# Side chains at the interface of a minibinder and a helix-turn-helix protein

The target, a helix-turn-helix domain protein from Desulfovibrionaceae: MEEKIIEGSDNVFADLGLPDPEERAYKADLIMVLESIIKRRGLTQVETARLCGTDQGTLSKVLRGRVGLVSTDRLLRWIGCLGGSVRITVDETPDHVPGPVSVCFLPACP

The starting minibinder, 73 residues long: PFNLSARQRAALARRADRFDAATDPAERRRLVEEMVRVFSEVMPGMTETVLQYAKTPIGQNFFVLAVNELLAV

Co-folded model of the target and the binder:
Amino acid sequence: MEEKIIEGSDNVFADLGLPDPEERAYKADLIMVLESIIKRRGLTQVETARLCGTDQGTLSKVLRGRVGLVSTDRLLRWIGCLGGSVRITVDETPDHVPGPVSVCFLPACP
Amino acid sequence: PFNLSARQRAALARRADRFDAATDPAERRRLVEEMVRVFSEVMPGMTETVLQYAKTPIGQNFFVLAVNELLAV
Repeated sequence: MEEKIIEGSDNVFADLGLPDPEERAYKADLIMVLESIIKRRGLTQVETARLCGTDQGTLSKVLRGRVGLVSTDRLLRWIGCLGGSVRITVDETPDHVPGPVSVCFLPACP
Repeated sequence: PFNLSARQRAALARRADRFDAATDPAERRRLVEEMVRVFSEVMPGMTETVLQYAKTPIGQNFFVLAVNELLAV
């Protein structure tokens, strides 16, 4: 008898019927990366806002999931401000079929 | 999107706020499971799919992020 791994869809935003679920998903992934860095460095939200050049109110709303208040560019910049190193890798899909955007959070030590 | 009643939206909002404040892993899991119960009232066929987000802290965080986006609409 094979053990079955129970999986939901790849995208909770699609499961709940929200618009633009792919964009919401990778923004959520970036927010999770940001939160992980904040936690590991022991930063307060006040300290984080200062380092990112934003106000605490905006930062708090974004960390609570208000993905519409923040662009992808800003999220990448904030990650950089907190010492995160961002690498973008692009692989070409077969037959020029549109490809997904995904986020991968790597440990600090390879 | 779901057509949630005002009662259902309030129930989700209260639990999402408590999730943000909670540190106990058992409480965080329980809060997500309660929010999934609200969704089962309007989408019973998706209960198992949505409930699996409660199994891990990462899934819980994604689910609560999605709930907050849904409530903003």

The site on the target combined a hydrophobic patch (V12, F13, L16 and L18) bordered by D15, a helical stretch carrying R24, A28, D29 and M32, and a segment running from L63 to G68. The binder made most of its contacts through helix 4. Its helix 3 lay beside target V12 and D15, helix 2 reached target L16, and helix 1 offered acidic side chains to target R64.

All structures and outcomes here are computed predictions, untested by experiment. Each mutant was compared with its parent, meaning the best design up to that point.

## Helix 3 against target V12 and D15

The first mutant carried Y53->E, and its predicted affinity decreased relative to the parent. Binder Y53 had rested its ring on target V12 while hydrogen bonding to the V12 backbone and to D15. Glutamate could not be placed reliably, so its contacts were unknown. It lacks the ring and would bring a negative charge near target D15, either of which may have hurt.

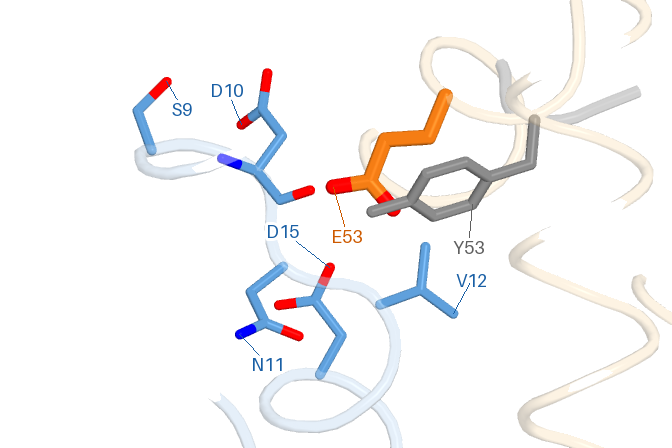
Y53->E near target V12 and D15, with the old side chain in gray, the new one in orange and target residues in blue. Only one of the repeated predictions is pictured each time, with dashes for its possible hydrogen bonds; the text goes by what most predictions agree on, which may be fewer bonds.

The bottom line on Y53->M was poorer predicted binding. Again the modelled arrangement was too uncertain to read. Methionine is uncharged and hydrophobic, so charge repulsion could not account for both results, and a flexible, greasy chain seemed no substitute for tyrosine's ring and hydroxyl. The parent kept Y53.

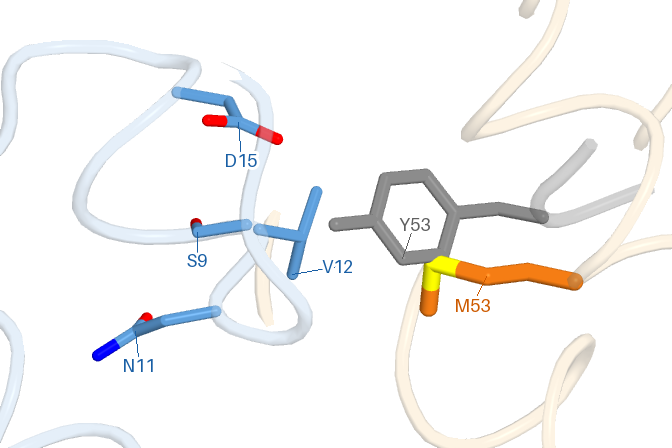
Y53->M with target S9, N11, V12 and D15.

## Contacts around target R64, M32 and I6

Under D20->G, the modelled interaction was essentially undisturbed. Binder D20, on helix 1, had lain against target R64 and formed a salt bridge with it, whereas glycine made no lasting contact. Binder D17 also paired with R64 in the parent, which may have made the D20 bridge dispensable. The mutation was not kept.

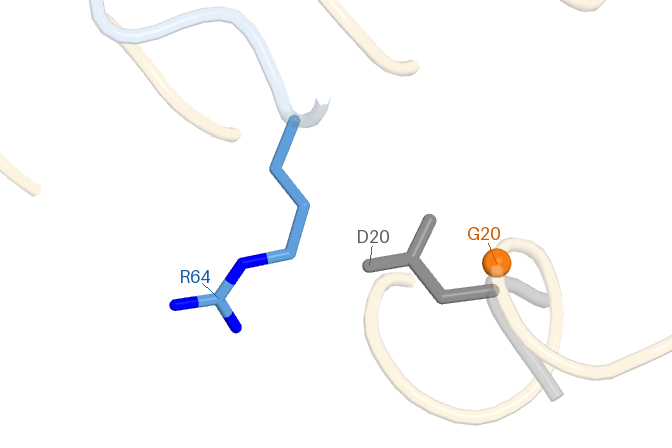
D20->G beside target R64.

With N61->S, predicted binding came out about equal to the parent's. Asparagine and the smaller serine both touched target M32 from helix 4, and binder Y53 gained packing against target D15. One small polar residue apparently served as well as another, and N61 stayed.

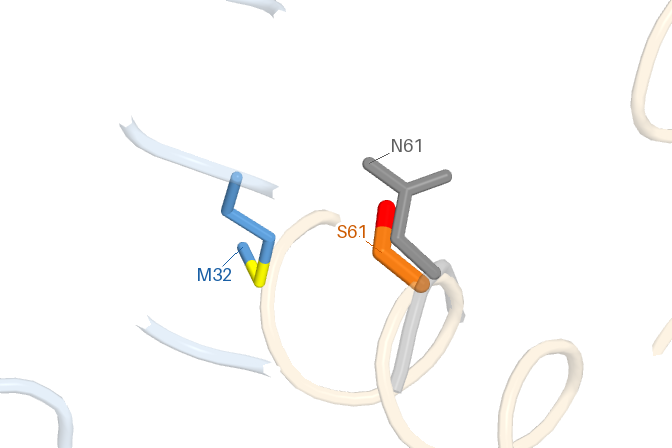
N61->S beside target M32.

The mutant D20->A matched the parent in predicted affinity. Alanine gave up the salt bridge and packing with target R64, while binder E69 gained a hydrogen bond to the backbone of target G68. Alanine favors a helix far more than glycine does, yet the two fared alike, suggesting that neither helix propensity nor the bridge counted for much here. The parent was unchanged.

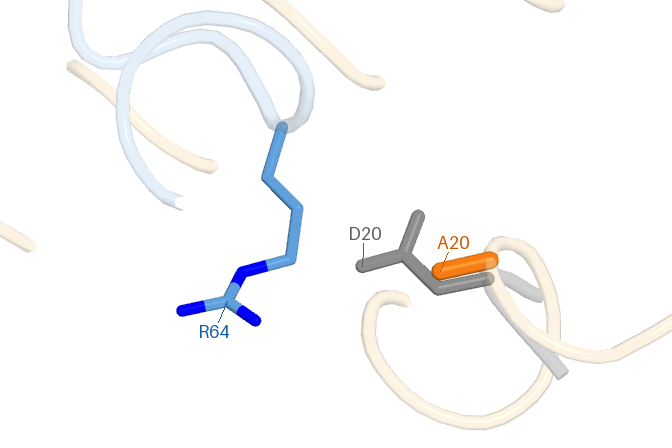
D20->A beside target R64.

For Q52->T, the upshot was that computed binding was unaffected. Binder Q52, on helix 3, had only grazed target I6, and the shorter threonine had no consistent partner. There seemed to be little to lose at this position, and Q52 remained.

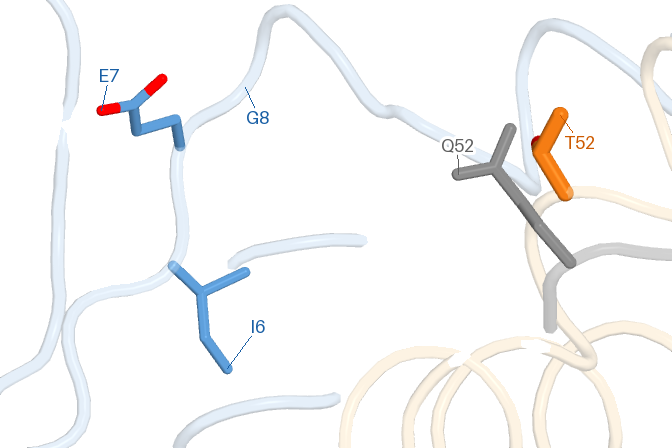
Q52->T near target I6, E7 and G8.

## Helix 4 against target D29 and R24

Due to F62->R, the predicted interaction was greatly reinforced. Binder F62 had lain across target A28, D29 and M32, putting a nonpolar ring against a carboxylate. Arginine formed a salt bridge with D29 and still packed against M32. It probably suited this mixed surface because its hydrocarbon stem can lie along a methionine while its charged tip pairs with an acid. Elsewhere, binder P1 gained contact with target G17, and binder Y53 gained packing with target D15. This mutant became the parent.

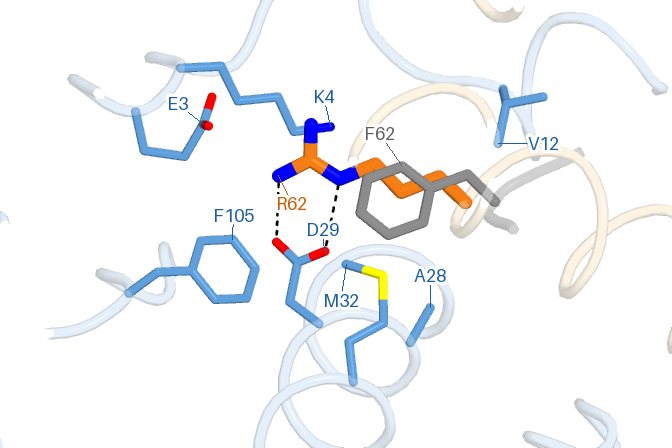
F62->R among target residues including A28, D29 and M32.

With E69->Y, modelled binding came out about level with the new parent's. Binder E69 had packed against target L18, R24 and V67, formed a salt bridge with R24, and hydrogen bonded to the backbone of V67 and G68. Tyrosine kept that packing, added target F13 and hydrogen bonded to R24, but lost the salt bridge and backbone bonds. Binder T49 also met target G8, binder N68 gained a hydrogen bond to target R64, and binder P1 left target G17. The gains and losses appeared to cancel, and E69 was retained.

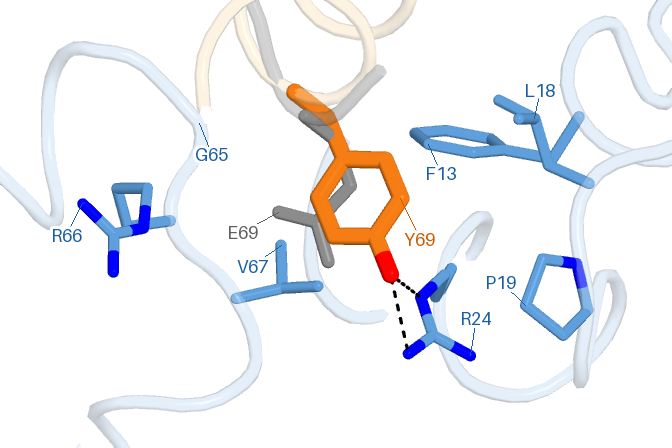
E69->Y among target residues including F13, L18, R24 and V67.

## The target's V12 patch and the surface by M32

The mutant bearing Y53->Q had lower predicted affinity than the parent. Where tyrosine had both packed and hydrogen bonded against target V12 and D15, glutamine merely brushed D10, V12 and D15. An ability to hydrogen bond seemed insufficient without a rigid ring to position the polar group. Y53 stayed.

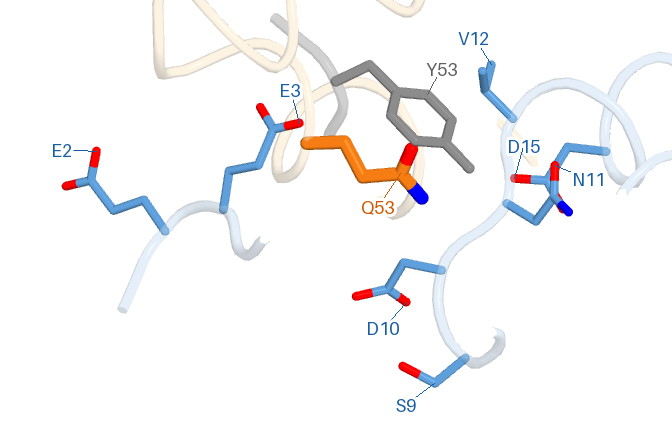
Y53->Q near target D10, V12 and D15.

The net result of A66->G was poorer computed binding. The methyl group of binder A66, on helix 4, had sat against target V12 and F13. Glycine made only glancing contact with those residues and with L16 and L18, and binder P1 lost target G17. Removing the methyl probably left a gap against the hydrophobic patch and may also have loosened the helix. Alanine was kept.

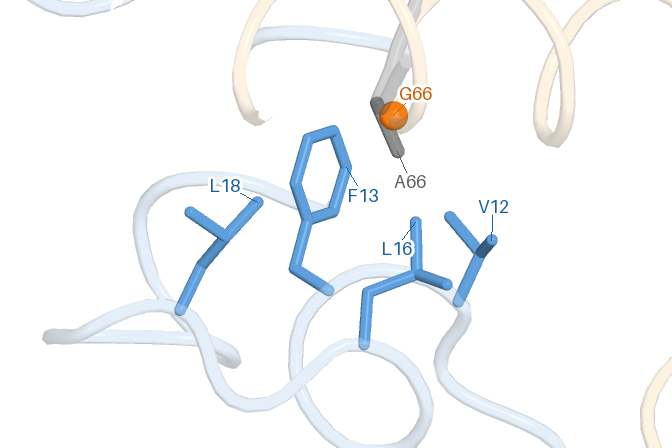
A66->G facing target V12, F13, L16 and L18.

Due to I58->F, the modelled interaction was undermined. Binder I58, on helix 4, had leaned on target F105, whereas phenylalanine lay against target M32. Binder R62 also gained a hydrogen bond to the backbone of target D10. These contacts did not clearly explain the decline, although the larger ring may have fitted poorly where binder N61 and R62 already met M32. The parent retained I58.

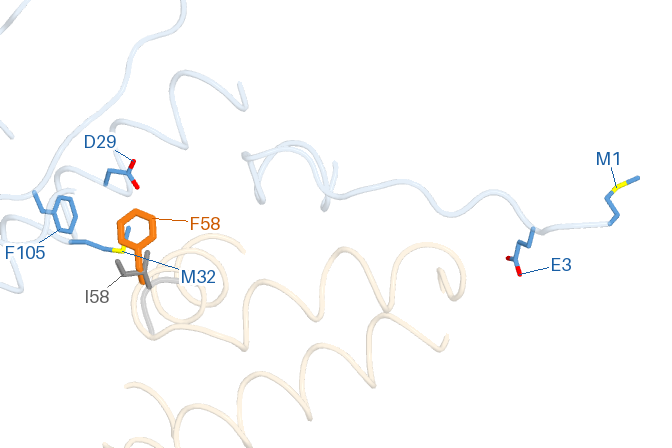
I58->F near target D29, M32 and F105.

With Y53->R, predicted binding came out weaker than for the parent. Arginine made a salt bridge with target D15 and a hydrogen bond to the backbone of target S9, but gave up tyrosine's packing and its bond to the V12 backbone. Binder F63 also lost target V12, and binder P1 lost target G17. The new charge pair apparently did not repay the loss of cover over V12, and the mutation was dropped.

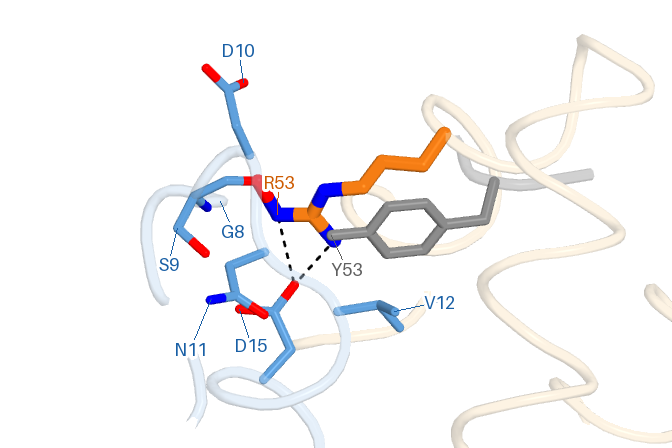
Y53->R near target S9, V12 and D15, with the old binder laid onto the new pose.

In the mutant F63->N, predicted affinity fell far below the parent's. Binder F63, on helix 4, had packed against target V12 in this parent. No trustworthy placement emerged for asparagine, so the likely cause, a small polar amide replacing a large hydrophobic ring, could only be inferred from chemistry. F63 remained.

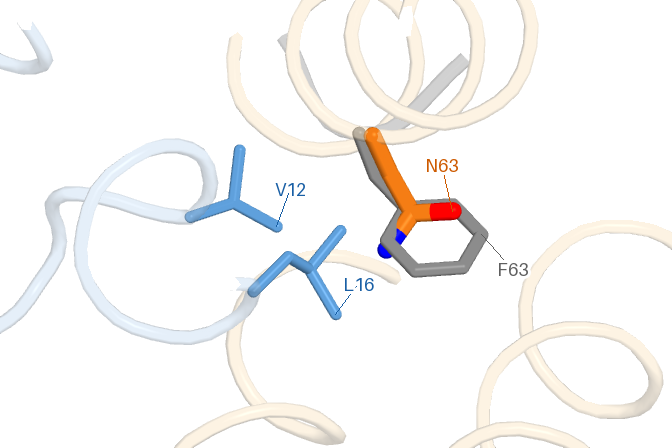
F63->N near target V12 and L16.

The bottom line on F63->V was much poorer predicted binding. Valine scarcely reached target V12. Binder Y53 gained a hydrogen bond to the backbone of target N11 but stopped packing against D15, and binder E69 stopped packing against target R24. Since both a polar and a nonpolar replacement fared badly, phenylalanine's size and shape probably mattered as well as its hydrophobicity. The parent again stood.

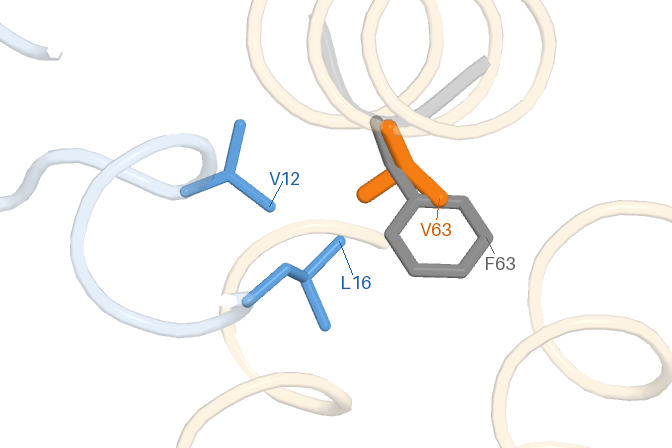
F63->V near target V12 and L16.

## Around target L18 and L16

Owing to V73->Q, the computed interaction was strengthened. Binder V73, in the loop at the C terminus, had made no persistent contact, whereas glutamine packed against target L18. Although glutamine ends in a polar amide, its methylene groups can lie on a leucine, and its greater reach probably extended the covered surface. This mutant, which also carried R62, became the parent.

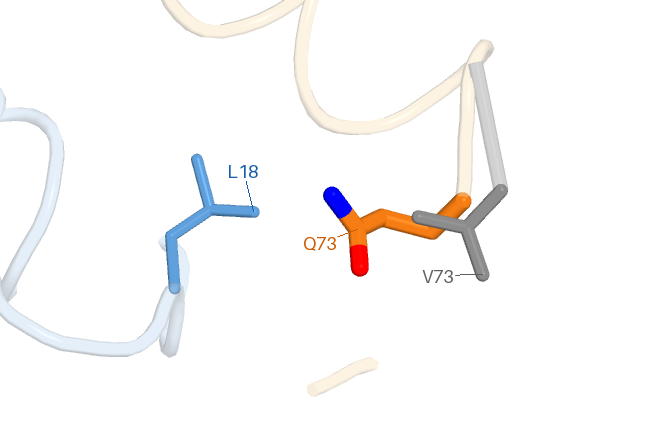
V73->Q beside target L18.

With V50->L, predicted binding came out stronger than for that parent. Binder V50, on helix 3, had not engaged the target consistently. Leucine, one carbon longer, reached target L16, while binder F2 lost its contact with the same residue. Packing supplied from a helix may have been worth more than packing from the N-terminal loop. L50 was carried forward with R62 and Q73.

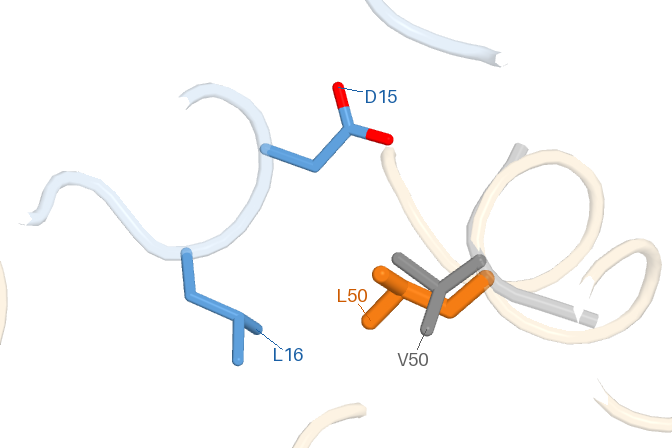
V50->L beside target D15 and L16.

## Along helix 3

The mutant L51->K was on a par with the parent in predicted affinity. Neither leucine nor lysine held a contact with the target. Neighbors in a helix point about 100 degrees apart, which probably explained why binder position 50 met the target while position 51 accepted a charge with little effect. The mutation was not adopted.

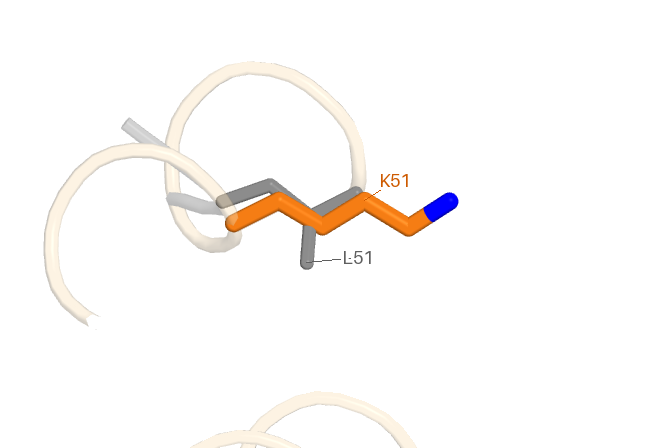
L51->K, with no target residue close enough to be drawn.

The upshot of Y53->I was poorer modelled binding. In this parent, Y53 had packed against target V12 and hydrogen bonded to D15 and to the backbone of S9 and V12. Isoleucine preserved only the V12 packing, while binder F2 regained target L16. Together with the other replacements, this suggested that position 53 needed packing and well-placed hydrogen bonds from the same side chain. Tyrosine stayed.

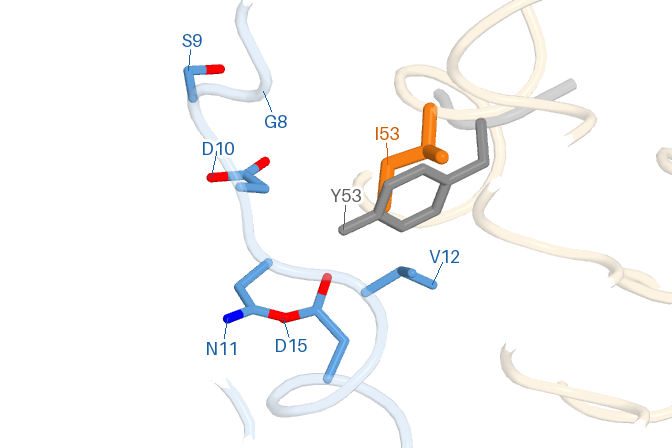
Y53->I near target S9, V12 and D15.

## The whole interface

The best design overall carried V50->L/F62->R/V73->Q and was predicted to bind far better than the starting minibinder, with a confidently modelled interface.

Its sequence: PFNLSARQRAALARRADRFDAATDPAERRRLVEEMVRVFSEVMPGMTETLLQYAKTPIGQNRFVLAVNELLAQ

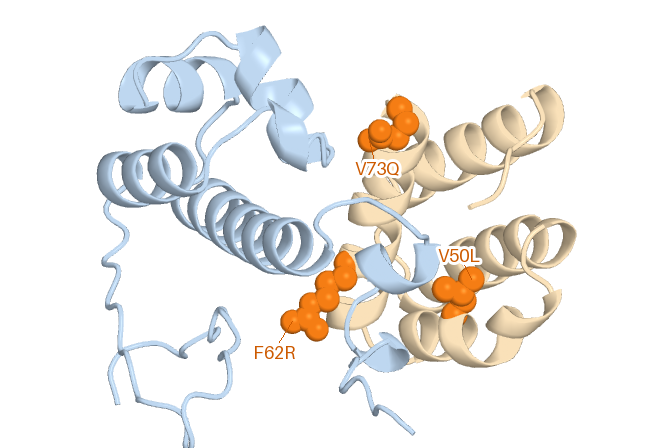
The whole final complex, with the target in pale blue, the binder in pale orange and the side chains that differ from the start as orange spheres.

The predictions favored a binder that closely covered the target's hydrophobic patch. Around target V12 and F13, that meant a large aromatic ring at binder position 63, alanine's methyl group at 66, and tyrosine at 53, which combined packing with hydrogen bonds to target D15 and the nearby backbone. They also favored side chains long enough to reach the rest of the patch: leucine at 50 for target L16 and glutamine at 73 for target L18. The largest predicted gain came from arginine at 62, which answered the charge of target D29 while still lying against M32.

The changes to avoid, by these predictions, were shrinking binder F63, stripping A66 to glycine, enlarging I58 to phenylalanine, and replacing Y53 with a residue that offered only part of its chemistry. Binder positions 20, 51, 52 and 61 tolerated the substitutions tried, and position 69 accepted either glutamate or tyrosine. Salt bridges alone were a poor guide to predicted affinity: one could be removed at position 20 without evident cost, one made at position 53 accompanied a loss, and the favored one at position 62 came with packing on the neighboring methionine preserved.